Mutating a minibinder against glutamyl-tRNA amidotransferase

A methionine, with a leucine and an isoleucine nearby, marks a hydrophobic patch on an otherwise lysine-rich helical surface. This is the binding site on the target, glutamyl-tRNA amidotransferase from the Terrabacteria group.

Target sequence: MKERLQKDLISAMKEHNRKKADTIKSVKAAIQMEEINSKKELSEEEMLSIVTKQVKLRKDAVKDFEKAGRQDLIDSYNEEIDILNEYLPKPLTMEEINSIIDEAFNVVNPKAQSDMGKIMKEISPKLKNRADMGEVNKIIKEKLSQI

Starting minibinder, 94 residues: GPEEEKALAKAVFKDLQLFLKAIKKIFGEDSKEAKKFKALFDKAFPDGKPPKDLKTLKKAVKKLKKELLKDPAFEFLALAALDVPEQSIAKLAQ

Backbone model:
């Protein structure tokens, strides 16, 4: 990941693509701060988690901008999200997410809301860095309420 | 503190080594960009090792940036390589 970030930053700067350059710099800064705090070099998995967090922070901010009617900020942040997604595994579609959840329900055969943890354990490896776990939790809670 | 300063110095030093590698891939190993960055990197880090404290790291990063900015053709390399290190140095110095 680090080598790709460096190459893409140089290319973005050369092309005068300030949005992309600033977005990549934000990722590099987050990685560097985490390496300072942990006093170790980050793994690829740890760097993916940082990028996933950068996407989530922007998606949450977009919700606030939607309420405020700030289309300019919505467009700006969505562009940054698209840039960040290039460094992540392909996001799952809602259809793919629902299919994974339905398979987990068939495997776990839950009986109550207390079985949420069993469902989460079954799906977490398949959804990691590919889905918004807040949205997934809402879907699972609703499905559990229907039992 | 001292352990955090060493960690930042190691991270910045390695980041700049990877940056030179990326320059070579984009522009070619014998490009003016690769030759210039390597020469200035070697001057900023003469031991070929990360600095041991924040003061030495800050001085090296400042020197490397200043020398790159002397030629407008290399301004984009200075900003691409050194903006994040400078931000991290400033945060740790607070």
């Amino acid at each position: 990941m680090k080598e790709r970030l460096q190459k893409d930053l140089i290319s973005a700067m050369k092309e005068h693509n300030r949005k992309k350059a600033d977005t990549i710099k934000s990722v590099k800064a987050a990685i560097q701060m985490e390496e300072i705090n942990s006093k170790k070099e980050l793994s690829e998995e740890e760097m993916l988690s940082i990028v996933t967090k950068q996407v989530k922070l922007r998606k949450d901010a977009v919700k606030d901008f939607e309420k405020a009617g700030r289309q300019d900020l919505i467009d700006s942040y969505n562009e940054e999200i698209d840039i960040l997604n290039e460094y992540l595994p392909k996001p799952l579609t809602m259809e793919e997410i629902n299919s994974i959840i339905d398979e987990a329900f068939n495997v776990v055969n839950p009986k109550a809301q207390s079985d949420m943890g069993k469902i989460m354990k079954e799906i977490s490896p398949k959804l990691k860095n590919r889905a918004d776990m807040g949205e997934v939790n809402k879907i699972i809670k609703e499905k559990l309420s229907q039992i | 503190g001292p352990e955090e300063e060493k960690a930042l110095a190691k991270a910045v030093f390695k980041d700049l080594q990877l940056f030179l590698k990326a320059i070579k891939k984009i522009f070619g190993e014998d490009s003016k960009e690769a030759k210039k960055f390597k020469a200035l990197f070697d001057k900023a880090f003469p031991d070929g090792k990360p600095p041991k404290d924040l003061k030495t790291l800050k001085k090296a990063v400042k020197k490397l940036k200043k020398e790159l900015l002397k030629d407008p053709a290399f301004e984009f390399l200075a900003l691409a390589a050194l903006d994040v290190p400078e931000q991290s140095i400033a945060k740790l110095a607070q």

The binder meets the target through its first and fourth helices. Each step mutates the best binder so far, called the parent. All structures and outcomes here are computed predictions, and none comes from an experiment.

Step 1. L79A shortens a leucine on binder helix 4 that rests against target M13. Can this variant out-bind the parent? Result: No, it is predicted to fall far short. A79 has no lasting contact with the target, the binder shifts, and binder E3, E4 and L8 lose their packing on target K39, I36 and Q32, respectively. A side chain long enough to reach target M13 may help seat the whole binder.

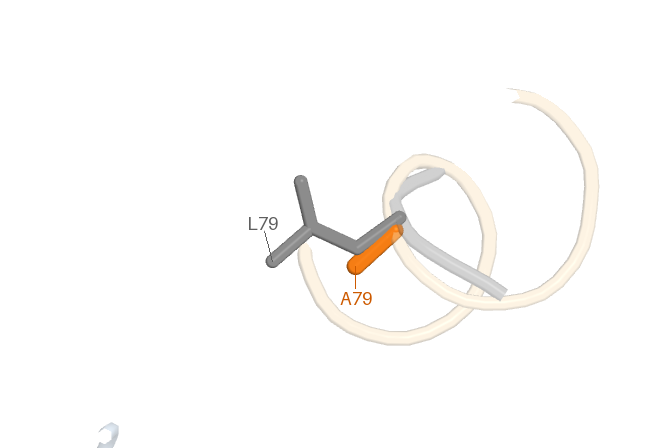
L79A, with the parent laid onto the new pose, the old side chain gray and the new one orange; target residues, blue in these close-ups, are here too distant to draw. In every panel, a dashed line is a polar contact in that particular model; the discussion ignores those that don't recur across predictions.

Step 2. D15, on binder helix 1, hydrogen-bonds to target Q6, including through the backbone, and forms a salt bridge with target K28. If D15V is made, would you expect a stronger or weaker binder? Result: Much weaker, by prediction. The variant cannot be placed reliably on the target. Valine has neither charge nor side-chain hydrogen bonding, so losing those polar links is a likely cause.

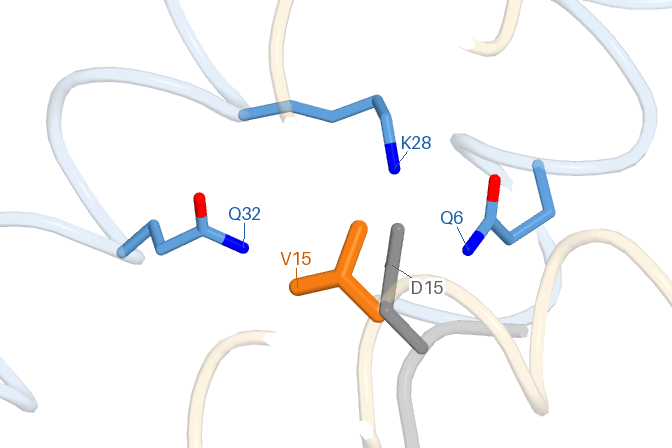
D15V laid onto the parent's pose, with target Q6, K28 and Q32.

Step 3. Suppose A22V and P72L are introduced together. Binder A22, on helix 1, sits against target Q6, while binder P72, on helix 4, has no regular target partner. What happens to binding? Result: It is predicted to weaken greatly. No dependable binding arrangement emerges. Valine may crowd the space beside target Q6, or replacing proline may alter helix 4, but the two effects cannot be separated.

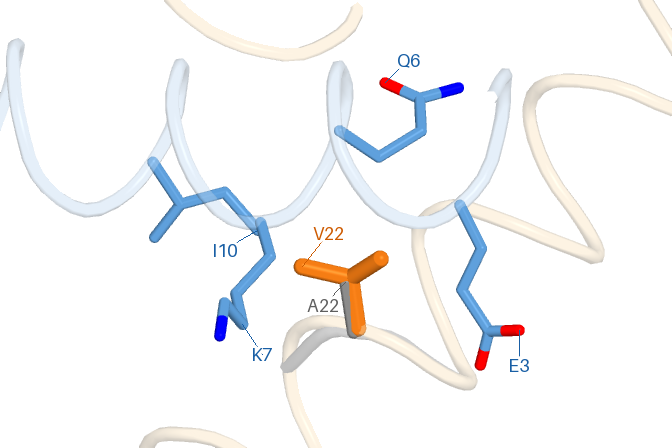
A22V laid onto the parent's pose, with target E3, Q6, K7 and I10.

Step 4. D15Q puts a neutral amide in place of the aspartate that links to target Q6 and K28. What is your best estimate: does it strengthen, weaken or preserve binding? Result: It weakens binding sharply, by this estimate. The binder's position becomes uncertain. Glutamine can form hydrogen bonds but is longer and uncharged, which suggests that polarity alone is not enough here.

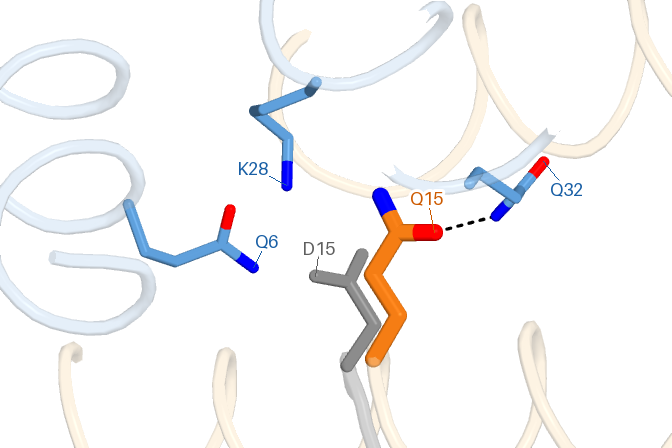
D15Q, with target Q6, K28 and Q32.

Step 5. S88Q lengthens a serine on binder helix 4 that touches and hydrogen-bonds to target Q32. Can this variant out-bind the parent? Result: No, its predicted binding falls short. The binder adopts a different pose, in which Q88 has no consistent target contact. Serine's short reach probably suits the spacing to target Q32.

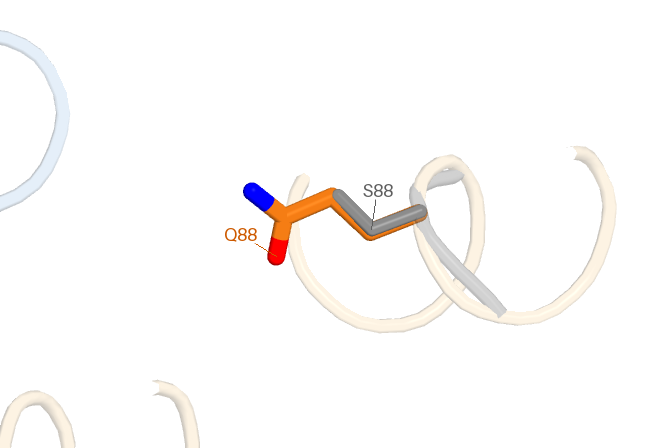
S88Q, with the parent laid onto the new pose and no target residue near enough to draw.

Step 6. V12, on binder helix 1, only grazes target Q32. If V12S is made, would you call the variant a stronger or weaker binder? Result: Far weaker, as modelled. The binder sits differently, and S12 makes no lasting contact with the target. The direct contacts do not explain so large a loss, although valine might support the binder's own packing.

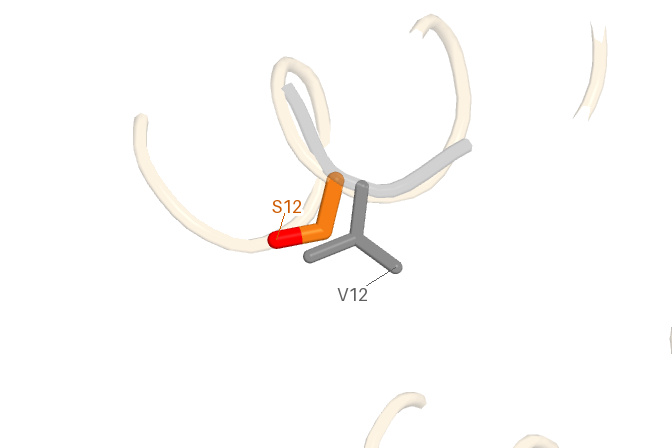
V12S, with the parent laid onto the new pose and no target residue within drawing range.

Step 7. Suppose A22D and A80E add acids where binder A22 meets target Q6 and where binder A80, on helix 4, meets target L9. What happens to binding? Result: It is expected to weaken severely. The prediction finds no reliable placement for the variant. Either larger, charged group could be costly to bury in a space that fits alanine, but neither can be blamed individually.

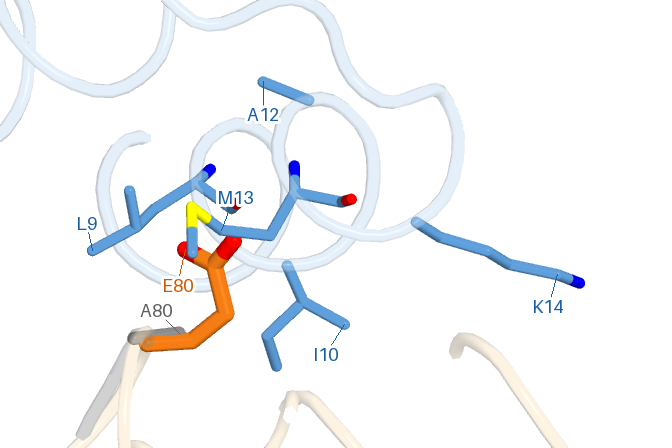
A80E laid onto the parent's pose, with target L9, I10, A12, M13 and K14.

Step 8. D15L swaps the aspartate bonded to target Q6 and K28 for a hydrophobic residue of similar shape. Would you estimate that this strengthens, weakens or preserves binding? Result: It greatly weakens predicted binding. Again the bound arrangement is uncertain. Together with valine and glutamine, leucine suggests that this position needs a side chain that is both short and polar.

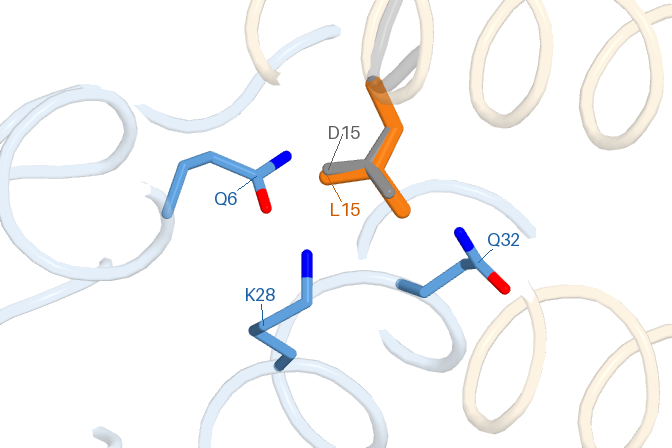
D15L laid onto the parent's pose, with target Q6, K28 and Q32.

Step 9. D83W replaces an aspartate on binder helix 4 that lies against target K25 and forms a salt bridge with it. Can the tryptophan variant out-bind the parent? Result: No, it falls far short in the prediction. No trustworthy pose is found. The mutation removes a complementary charge and adds a bulky ring, and either could account for the loss.

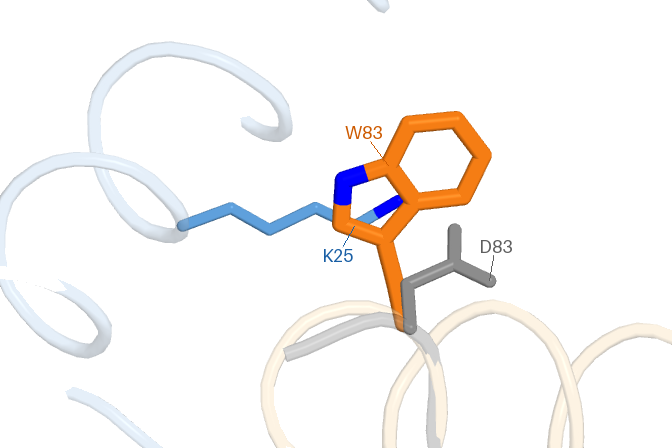
D83W laid onto the parent's pose, with target K25.

Step 10. If S88F puts an aromatic ring where binder S88 hydrogen-bonds to target Q32, would you expect a stronger or weaker binder? Result: Weaker, as computed. F88 packs against target A29, Q32 and M33, but the hydrogen bond is gone. Binder E3, E4 and L8 also lose their contacts with target K39, I36 and Q32, respectively. The ring may gain local packing at the price of wedging helix 1 away.

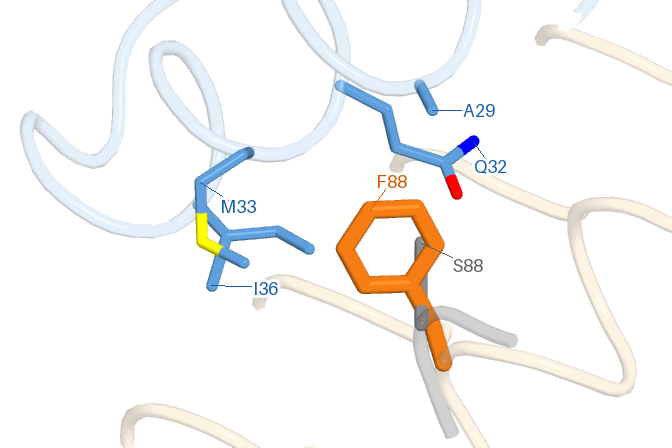
S88F, with target A29, Q32, M33 and I36.

Step 11. Suppose I26V trims an isoleucine on binder helix 1 that touches target K7 and I10. What happens to binding? Result: It is predicted to improve, and this variant becomes the parent. V26 keeps the contact with target I10 and gives up target K7, while distant binder E4 gains a salt bridge with target K39. The smaller side chain may let the helix settle more favorably along its length.

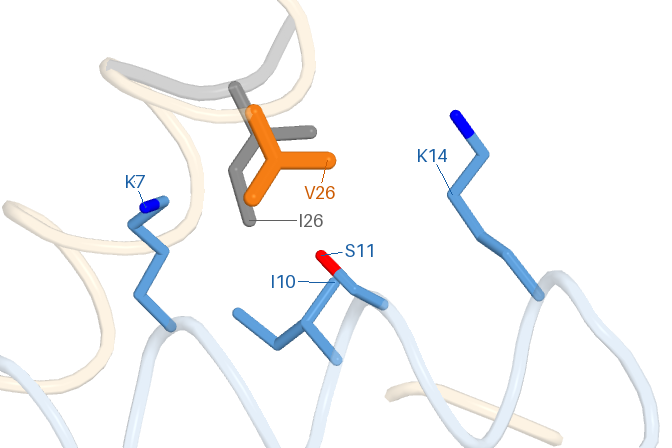
I26V, with target K7, I10, S11 and K14.

Step 12. S88Y keeps a hydroxyl at the binder position that hydrogen-bonds to target Q32, but mounts it on a ring. By your best estimate, does it strengthen, weaken or preserve binding? Result: It weakens binding greatly, by this estimate. Y88 hydrogen-bonds to the backbone of target A29 and lies against target A29 and M33. Binder V26 picks up target K7, but binder E3 loses target K39, and binder E4 loses both target I36 and its salt bridge to target K39. As with phenylalanine, bulk here appears to displace the start of helix 1.

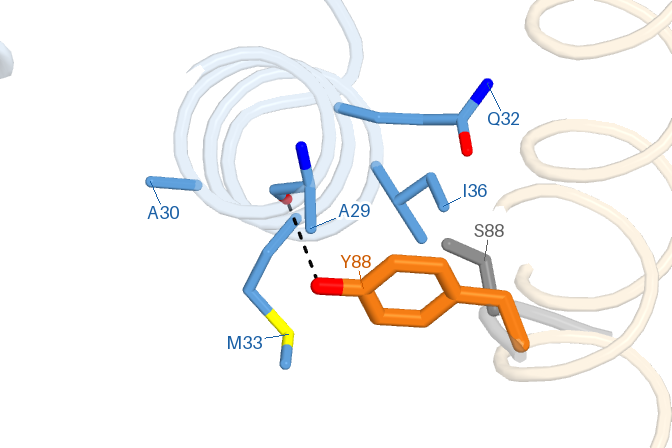
S88Y, with target A29, A30, Q32, M33 and I36.

Step 13. E4K and L79D come together. Binder E4, on helix 1, touches target I36 and K39 and forms a salt bridge with the latter, while binder L79 rests on target M13. Can this variant out-bind the parent? Result: Yes, it is predicted to, and both mutations join I26V in the parent. Binder K4 keeps only target I36. Binder D79 still reaches target M13, as alanine does not, and adds a salt bridge with target K25. That pairing plausibly helps, but neither mutation is tested alone.

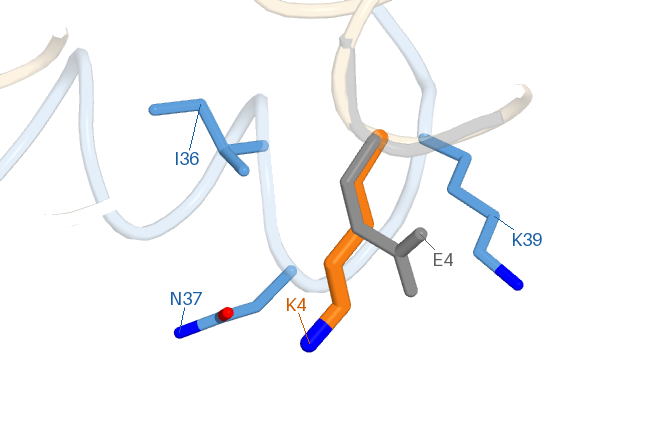
E4K, with target I36, N37 and K39.

Step 14. Binder D15 bonds to target Q6 and K28, and binder A80 touches target L9. If D15S and A80Q are both made, is the binder stronger or weaker? Result: Weaker, by prediction. S15 retains the hydrogen bonds to target Q6 but not the salt bridge, while Q80 contacts target L9 and M13 and hydrogen-bonds to target K25. Binder L18 gains target E3, and binder I23 gains target I10. However, binder D79 loses target M13 and K25, and binder K25 loses its salt bridge with target E3. Lost charge pairs may outweigh the new packing, though each mutation's share is unknown.

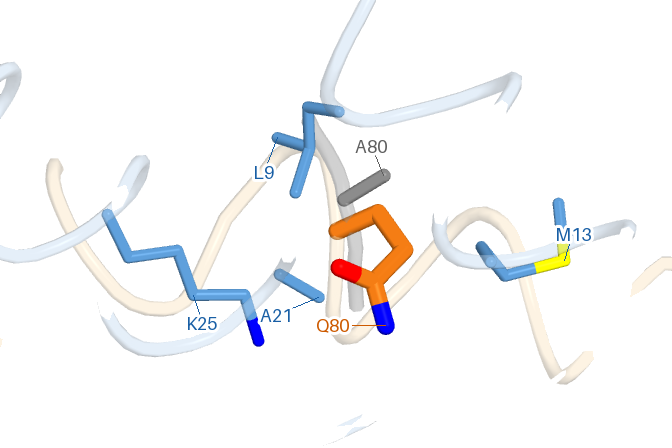
A80Q, with target L9, M13, A21 and K25.

Step 15. Suppose L8A shrinks a leucine on binder helix 1 that lies against target Q32 and I36. What happens to binding? Result: It is predicted to improve, and the mutation is kept. A8 touches only target I36, and binder K14 stops packing against target E41. In exchange, binder K4 touches and hydrogen-bonds to target N37, and binder D79 adds a salt bridge with target R18. Removing bulk may allow a small adjustment that brings these polar partners together.

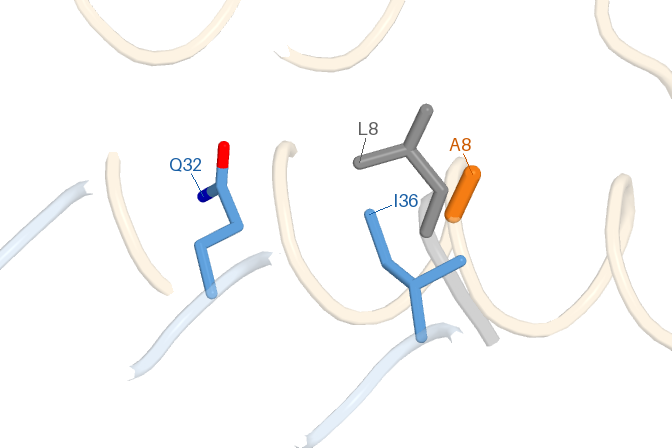
L8A, with target Q32 and I36.

The best design carries E4K, L8A, I26V and L79D. It is predicted to bind far better than the starting design, and its interface is modelled with confidence.

Final sequence: GPEKEKAAAKAVFKDLQLFLKAIKKVFGEDSKEAKKFKALFDKAFPDGKPPKDLKTLKKAVKKLKKELLKDPAFEFLADAALDVPEQSIAKLAQ

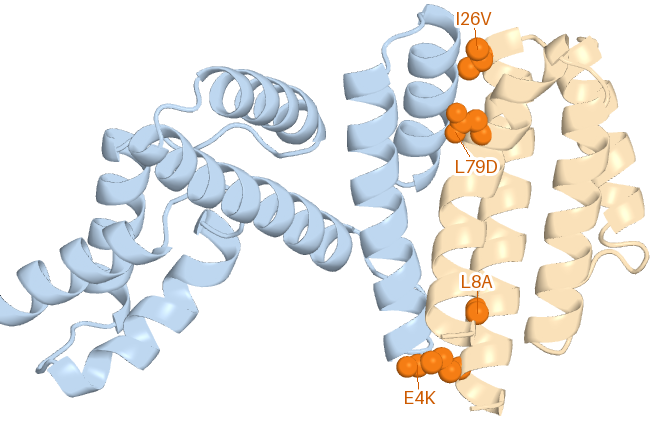
The final complex, with the target pale blue, the binder pale orange and the side chains changed by E4K, L8A, I26V and L79D as orange spheres.

On binder helix 1, the predictions favor a short, acidic side chain at position 15, facing target Q6 and K28. Binder F19, V26 and F27 cover target I10, while binder K21 and K25 pair with target E3. Modest size is favored at binder positions 8 and 26, where alanine and valine outperform the larger originals.

On binder helix 4, the predictions favor aspartates at positions 79 and 83 facing target K25, with the former also reaching target M13 and R18, although its benefit is seen only alongside E4K. Binder F76, A80 and V84 supply hydrophobic packing, and position 88 does best with a small serine bonded to target Q32.

The predictions argue against long or aromatic residues at binder position 88, tryptophan at 83, alanine at 79, serine at 12 and neutral replacements at 15. Enlarging binder A22 or A80 also looks risky, though that evidence comes only from paired mutations. Overall, they favor side chains that complement the target's charges and let both helices stay seated together.